A protein surface that mixes oily side chains with acidic ones poses a double problem: a binder has to shield the first from water without leaving the second buried and unpaired. The target here, the regulatory protein RecX from Erysipelotrichaceae, presents such a surface to a helical minibinder of 91 residues.

Target sequence: MDQRSRNRAACRKKLIVALVKRGFPAEFGQVIADQLGTEMTMKRMISYLHHDGVYSAEEIVDEMLAILAERDSWQRKHIAEYNNRKYNDLLNFGLGSEDEDEQ

Starting binder: SEEELEEELEILYEGAINIIDDIERIVEEDGDDDDDDVEEVKLLRRDFEASRRKADDDDDEEEEDLSNLPFILPGLILLLIRIRRRRRRRR

Computed backbone of the complex, before any changes:
């Protein structure tokens, strides 16, 4: 098991514990963590759970979905920027630029 | 320790009931997008409450109930997520 997997497993455990402390079954935390999937998104959920207040299961699910939607938006933007760079690099390599003077 | 086990079971049952209550309310608020969701929640609640009553009545008659919770809760939670995701996308 590599370091990234260990970090994710530790973060998953923290998230499940945080939800159990708020009165939810461990199974709820397991499903939420599985939907989030990554250390980064789970850390955001843990940070959300640090706020004072009573959260219903609905509110927690809505926040999870908001976190996932934001990550999806970031991923789509990143993929689009990467594809644009690859396309521009292809044009420069084959059509307008002969060497790597370009940065 | 048996007292620790009983406390954990009570927390589990209370959390499950709260989640079931939330899902029923949400299904009612969202209207009748999907009557199957409403029926599924009602059946799961009935099964859960029947299972809990048997444990309270003590028992020897049929013992099986504690094992149903791990299967019922994930399904309910996934249903809640599906309902909230659908509403978030605004059909």

All structures and binding effects described here are computed, not measured. Each variant is made from the best design so far, called the parent sequence. Residues belong to the binder unless assigned to RecX.

The first variant has proline in place of Gly15 and arginine in place of Asp22 in helix 1, plus proline in place of Arg85 in helix 3. The starting binder has no reliable pose, so the old contacts are unknown. Versus the parent sequence, this variant is predicted to be the weaker binder. It finds no settled position either, and the prolines may disrupt their helices.

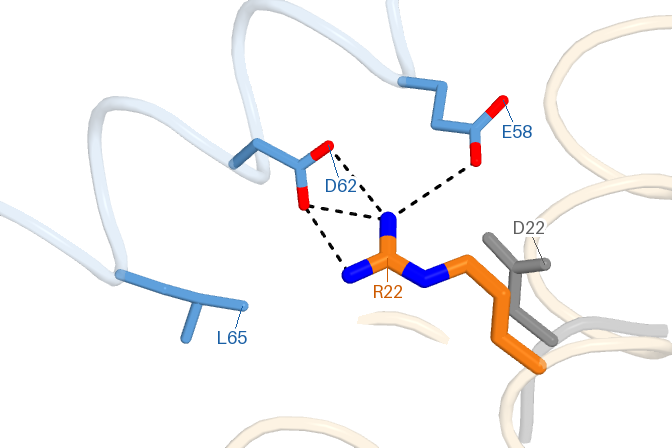
Arginine (orange) in place of Asp22 (gray), with RecX Glu58, Asp62 and Leu65 (blue), the parent overlaid on the variant's pose. The close-ups each come from a single predicted structure, whose polar contacts are dashed; the text follows the consensus of the predictions, so the two can differ.

Next comes tryptophan in place of Gly15, with tyrosines in place of Ile77 and Ile81 in helix 3, none of which has a defined partner. This variant's modelled binding underperforms the parent sequence. Its placement stays uncertain, so contacts offer no explanation.

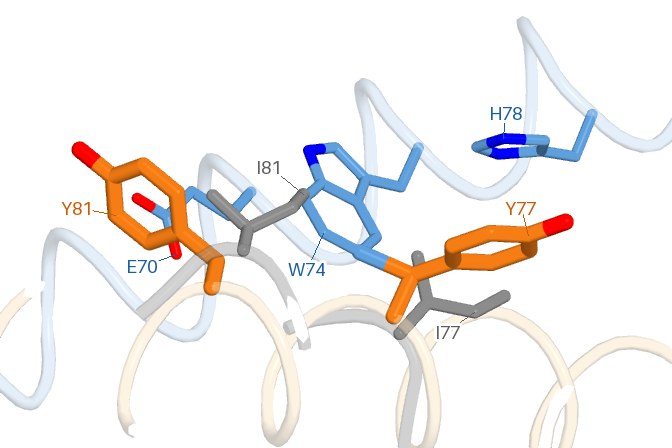
Tyrosines in place of Ile77 and Ile81, with RecX Glu70, Trp74 and His78, the parent overlaid on the variant's pose.

Helix 3, still without assignable contacts, receives serine in place of Pro70, lysine in place of Pro74 and threonine in place of Ile77. The prediction is that these replacements greatly strengthen binding, and the variant becomes the parent sequence. A definite pose appears: Ser70 hydrogen-bonds to RecX Glu27, Lys74 lies along RecX Glu27 and Val31 and hydrogen-bonds to its Gln30, and Thr77 rests against RecX Phe28 and Val31. Proline lacks the backbone hydrogen that helices use for bonding, so removing two may steady this one, though no replacement can be credited alone.

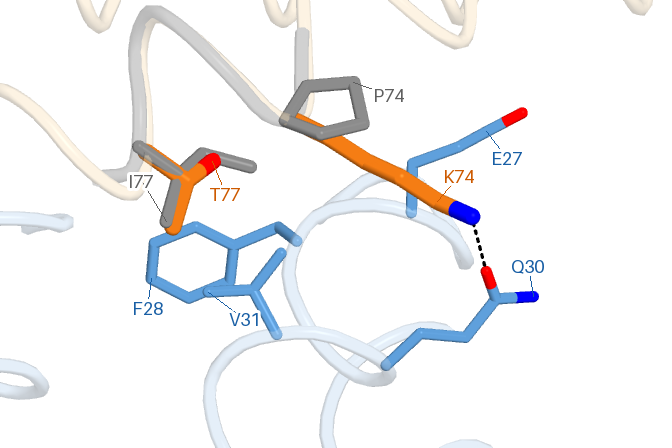
Threonine in place of Ile77 and lysine in place of Pro74, with RecX Glu27, Phe28, Gln30 and Val31.

Arg25 in helix 1 forms a salt bridge with RecX Glu58, Lys74 bonds to RecX Gln30, and Leu78 touches RecX Val31. With histidine, glutamine and tryptophan in their respective places, the binder's predicted hold loosens. Trp78 also reaches RecX Gln35, but the salt bridge and the hydrogen bond vanish, and Ile81 and Arg85 lose touch with that same Gln35. The lost polar pairings may outweigh the added packing.

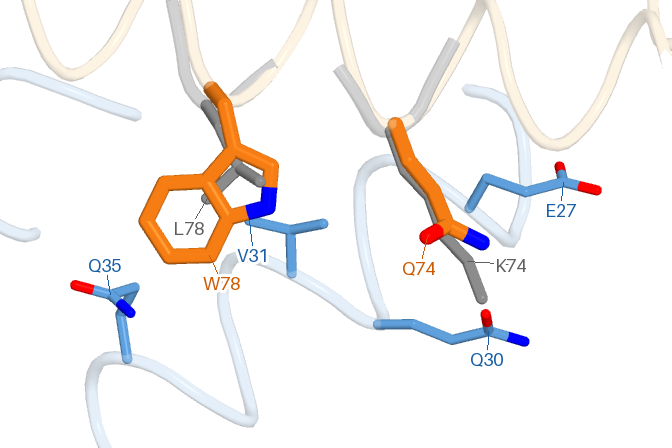
Glutamine in place of Lys74 and tryptophan in place of Leu78, with RecX Glu27, Gln30, Val31 and Gln35.

Threonine goes in place of Arg88, which leans on RecX Leu65 from the end of helix 3. The variant is expected to bind about as well as the parent sequence, which is retained. Thr88 makes no lasting contact, suggesting that this peripheral packing is dispensable.

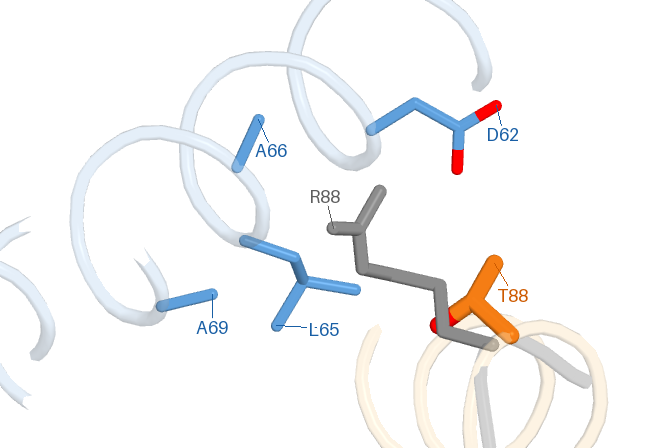
Threonine in place of Arg88, with RecX Asp62, Leu65, Ala66 and Ala69.

Phenylalanine goes in place of Ile26, a helix 1 residue lying against RecX Glu58. The variant's computed binding falls short of the parent's. The ring only grazes that glutamate, so it may fit less well than the branched chain.

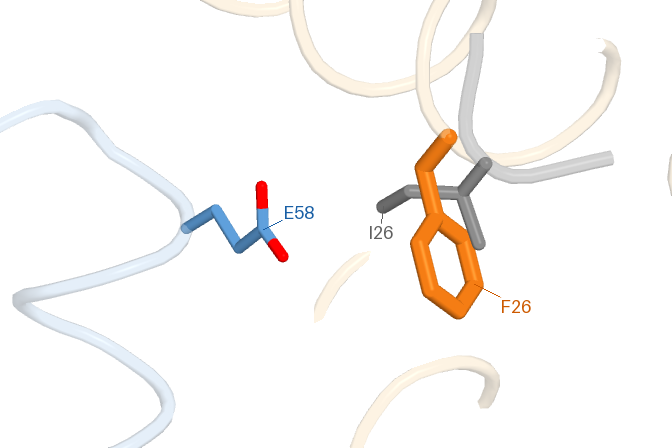
Phenylalanine in place of Ile26, with RecX Glu58.

Ser70 bonds to RecX Glu27, Leu73 covers RecX Pro25 and Glu27, and Arg85 bonds to RecX Gln35 while touching its Leu65. Asparagine, phenylalanine and leucine in their respective places are expected to weaken binding. Asn70 preserves its bond, Phe73 shifts from RecX Glu27 toward its Phe28, and Leu85 keeps only the packing. Either the bulkier ring or the missing hydrogen bond could be responsible.

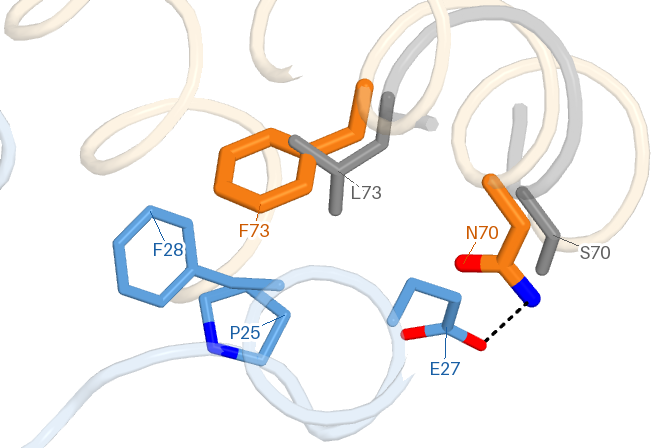
Phenylalanine in place of Leu73 and asparagine in place of Ser70, with RecX Pro25, Glu27 and Phe28.

In helix 1, Ile11 brushes RecX Pro25, and Asp22 skims RecX Ser56, Ala57 and Glu58. With leucine in place of Ile11 and threonine in place of Asp22, the modelled hold tightens, and both are carried forward. Their contacts remain faint, although Lys74 now also presses against RecX Gln30. Removing a negative charge beside RecX Glu58 plausibly relieves repulsion, but the leucine may contribute too.

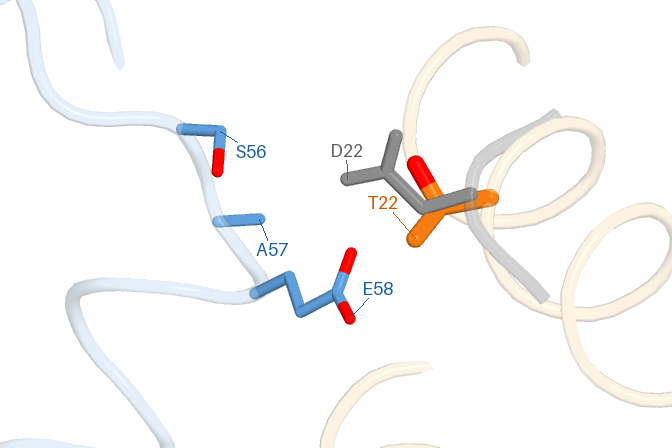
Threonine in place of Asp22, with RecX Ser56, Ala57 and Glu58.

Lysine goes in place of Arg85, which in this parent rests on RecX Leu65. The variant is predicted to be an equally good binder, and arginine stays. Lysine makes the same contact, presumably because both side chains have a long hydrocarbon stem.

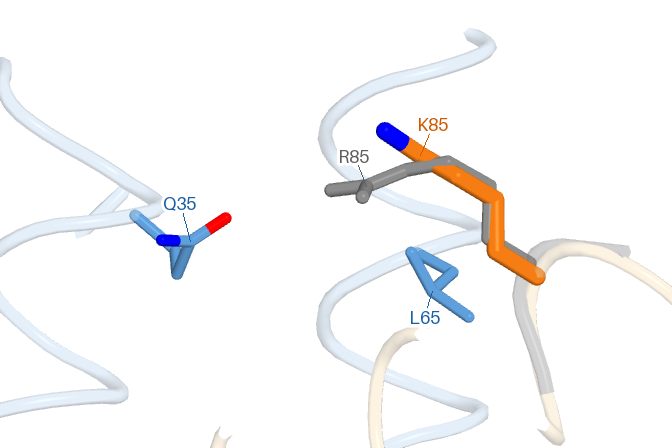
Lysine in place of Arg85, with RecX Gln35 and Leu65.

Valines go in place of Leu12 and Leu73, which between them touch RecX Pro25 and Glu27, and methionine in place of Leu80, which touches RecX Ala57 and Val61. Predicted binding underperforms the parent sequence. Val73 and Met80 keep their partners, but Val12 hardly reaches the target, and Arg88 leaves RecX Ala66. Valine's shorter reach and lower helix preference may both count against it.

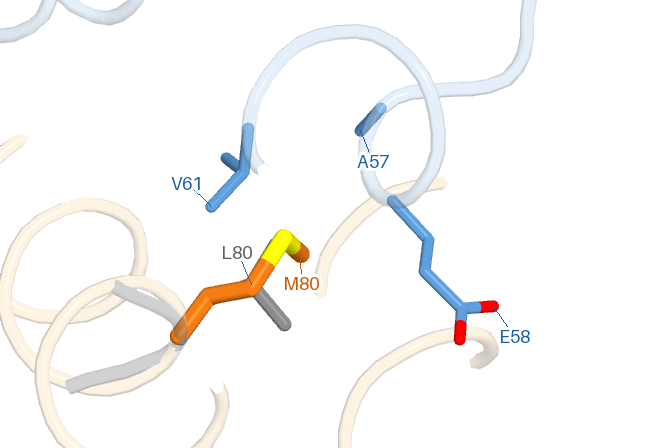
Methionine in place of Leu80, with RecX Ala57, Glu58 and Val61.

Asn18 in helix 1 has no regular partner, Ser70 bonds to RecX Glu27, and Leu78 touches RecX Val31. Glutamate, arginine and lysine in their respective places are expected to strengthen binding, and all three enter the parent sequence. Arg70 forms a salt bridge with RecX Glu27, Lys78 keeps the leucine's contact, and Glu18 skims RecX Phe24, Ser56 and Ala57. Leu11 also settles onto the RecX loop from Gly23 to Pro25. The charge pair and loop packing are both plausible causes.

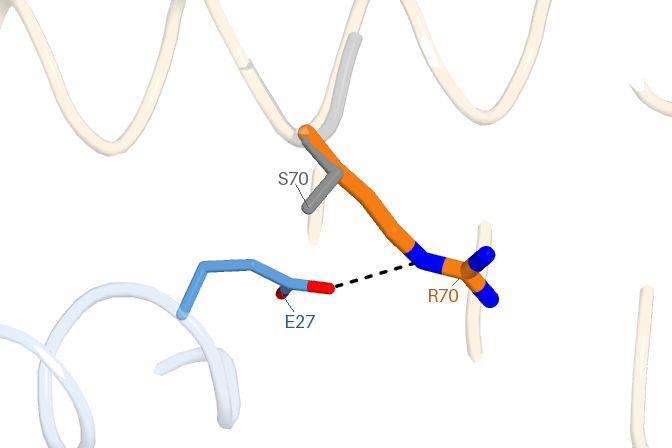
Arginine in place of Ser70, with RecX Glu27.

Arg85 now bonds to RecX Gln35 as well as touching its Leu65. With lysine in its place, the computed hold is essentially unchanged, and the parent sequence stands. The hydrogen bond disappears, as does Ile26's contact with RecX Glu58, so neither seems essential.

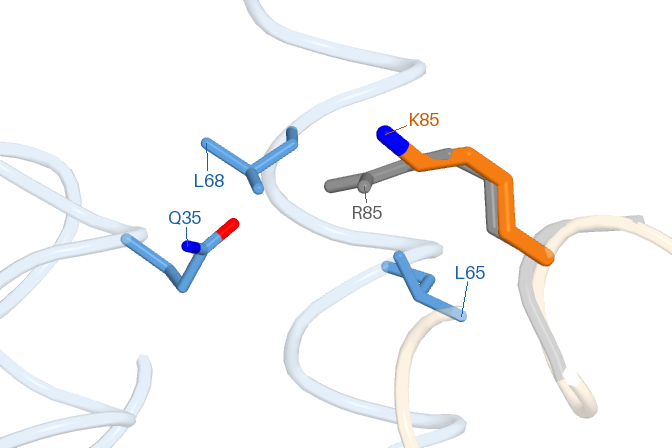
Lysine in place of Arg85, with RecX Gln35, Leu65 and Leu68.

Aspartate goes in place of Arg84, which reaches from helix 3 across RecX Val61 to form salt bridges with RecX Glu58 and Asp62. Versus the parent sequence, this variant is predicted to be by far the weaker binder. Asp84 still meets the hydrophobic surface, but it puts a negative charge beside both acids, probably turning attraction into repulsion.

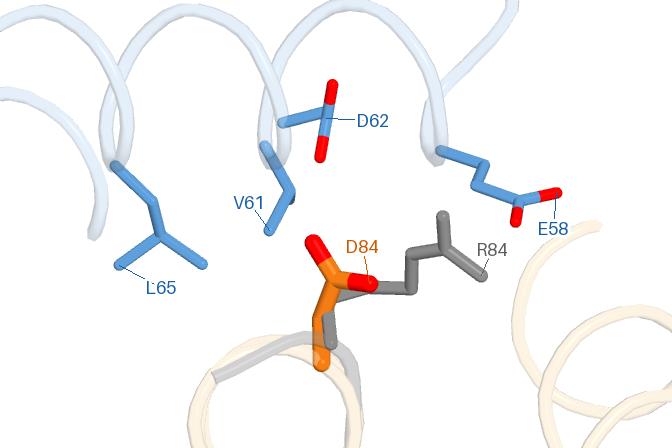
Aspartate in place of Arg84, with RecX Glu58, Val61, Asp62 and Leu65.

Leu11 covers the RecX loop, Thr22 grazes RecX Glu58, and Thr77 sits on RecX Phe28 and Val31. Asparagine, histidine and glutamate go in their respective places. The variant's modelled binding falls far below the parent's, and no reliable pose survives. A charge at position 77 facing hydrophobic residues is a reasonable suspect, but the three effects cannot be separated.

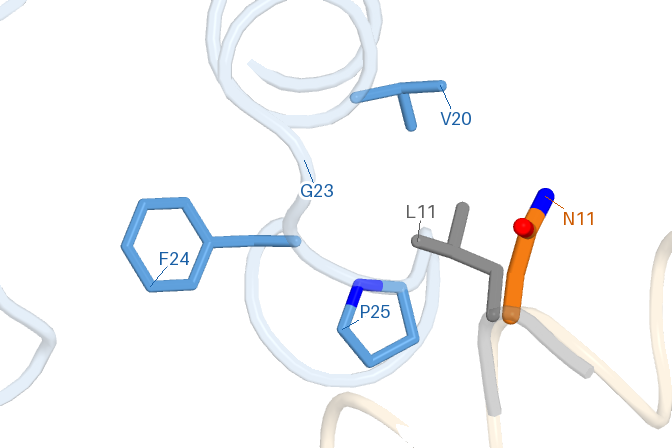
Asparagine in place of Leu11, with RecX Val20, Gly23, Phe24 and Pro25, the variant overlaid on the parent's pose.

Leucine goes in place of Thr77, on that same hydrophobic patch, and histidine in place of the doubly bridged Arg84. The expectation is that they greatly weaken binding. Leu77 keeps the threonine's partners, whereas His84 trades the salt bridges for a hydrogen bond to RecX Glu58. A new bridge from Arg87 to that glutamate does not rescue the variant. Short, mostly neutral histidine probably substitutes poorly for arginine, though leucine's bulk may also cost something.

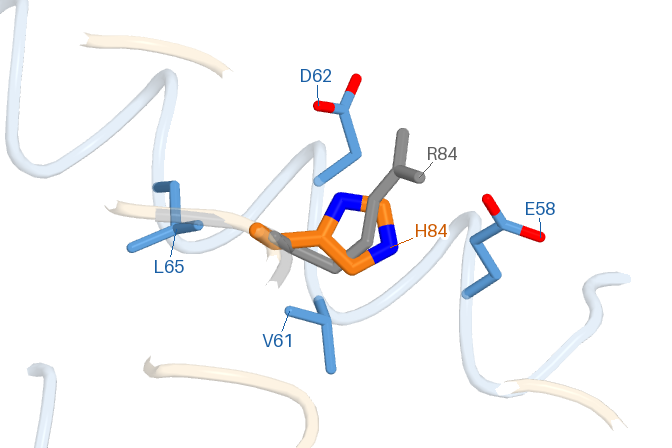
Histidine in place of Arg84, with RecX Glu58, Val61, Asp62 and Leu65.

Leu11 lies on the RecX loop, Arg70 pairs with RecX Glu27, and Arg85 bonds to RecX Gln35. With alanine, serine and lysine in their respective places, the predicted hold loosens. Ala11 scarcely reaches the loop, and Ser70 offers a hydrogen bond instead of a salt bridge. Since Lys85 alone makes little difference, these two changes are the likelier causes.

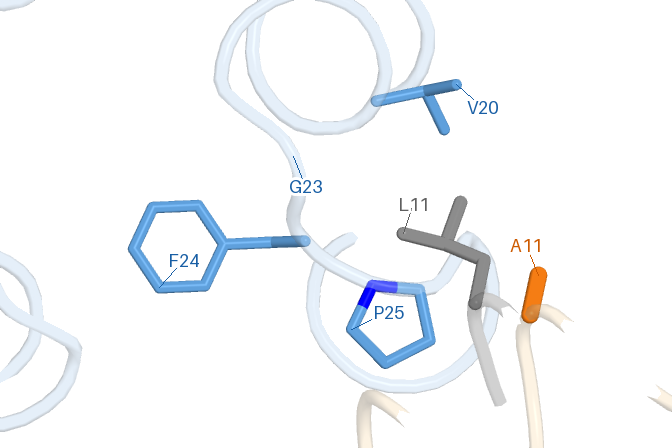
Alanine in place of Leu11, with RecX Val20, Gly23, Phe24 and Pro25.

Valine goes in place of Ile26, against RecX Glu58. Compared with the parent sequence, this is computed to be the weaker binder. Val26 keeps the local contact, yet distant Leu11 leaves the RecX loop, hinting at a shift of helix 1. With both larger and smaller residues faring worse, isoleucine's particular shape may matter.

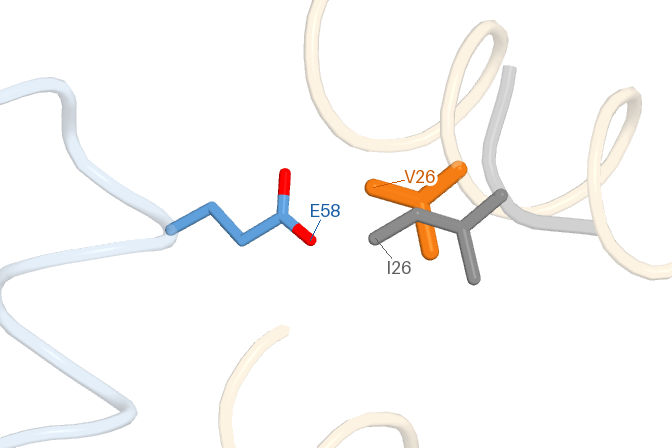
Valine in place of Ile26, with RecX Glu58.

Leu11 covers the RecX loop, Glu18 skims RecX Phe24, Ser56 and Ala57, and Arg88 touches RecX Leu65. Valine, tyrosine and glycine go in their respective places. Predicted binding parallels the parent sequence, which is kept. Val11 and Gly88 make no steady contact and Arg84 loses its bridge to RecX Glu58, but Tyr18 lies against RecX Phe24 and Ala57 and bonds to the latter's backbone. Gains and losses may cancel.

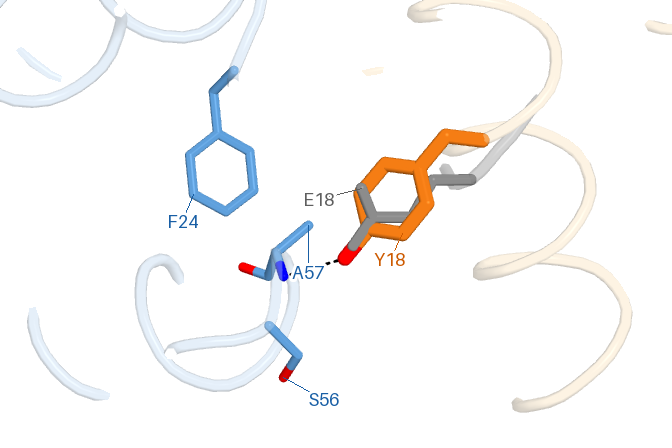
Tyrosine in place of Glu18, with RecX Phe24, Ser56 and Ala57.

Isoleucine goes in place of Arg87, a helix 3 residue with no regular target partner. The prediction is that it strengthens binding, and it is adopted. Ile87 has no partner either, so direct contacts do not explain the gain. Elsewhere, Glu18 bonds to the backbone of RecX Ala57 and Leu73 reaches RecX Phe28, while Ile26 leaves RecX Glu58, suggesting an indirect adjustment of the helices.

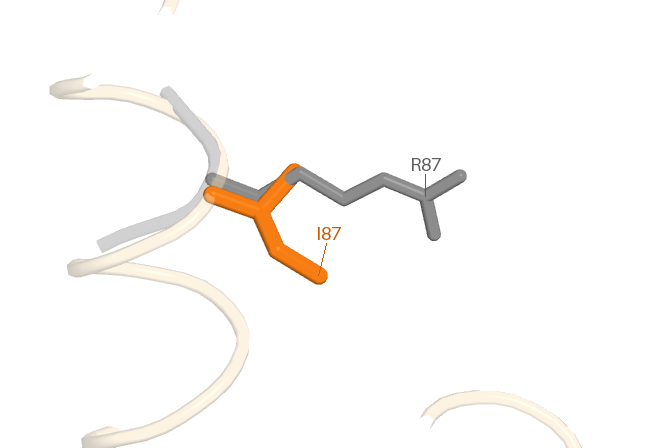
Isoleucine in place of Arg87, with no RecX residue near enough to draw.

This last variant is the best overall, with a confidently modelled interface and far stronger predicted binding than the start. Its replacements are Leu11, Glu18, Thr22, Arg70, Lys74, Thr77, Lys78 and Ile87.

Final binder: SEEELEEELELLYEGAIEIIDTIERIVEEDGDDDDDDVEEVKLLRRDFEASRRKADDDDDEEEEDLSNLRFILKGLTKLLIRIRRRIRRRR

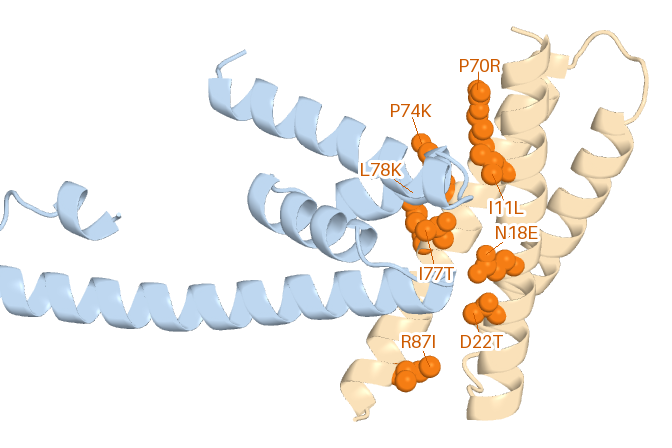
The final complex, with RecX pale blue, the binder pale orange and side chains that differ from the start as orange spheres.

The predictions favor a proline-free helix 3 that covers RecX's hydrophobic patches and offers long, positive side chains to the acids around them. The clearest case is Arg84, facing RecX Glu58 and Asp62. Arg70 opposite RecX Glu27, Arg25 opposite RecX Glu58 and Lys74 beside RecX Gln30 are supported only by combined replacements. Between them, Leu73, a small uncharged Thr77, Leu80 and Ile81 cover RecX Pro25, Phe28, Val31 and Val61. In helix 1, the favored residues are leucines at 11 and 12 by the target's loop, neutral threonine at 22 and isoleucine at 26. Position 85 tolerates lysine and 88 threonine, while 87 does better with isoleucine than arginine. Above all, the predictions argue against an acid at 84 and, less certainly, against histidine there, a charge at 77, or shorter residues at the loop without compensating contacts.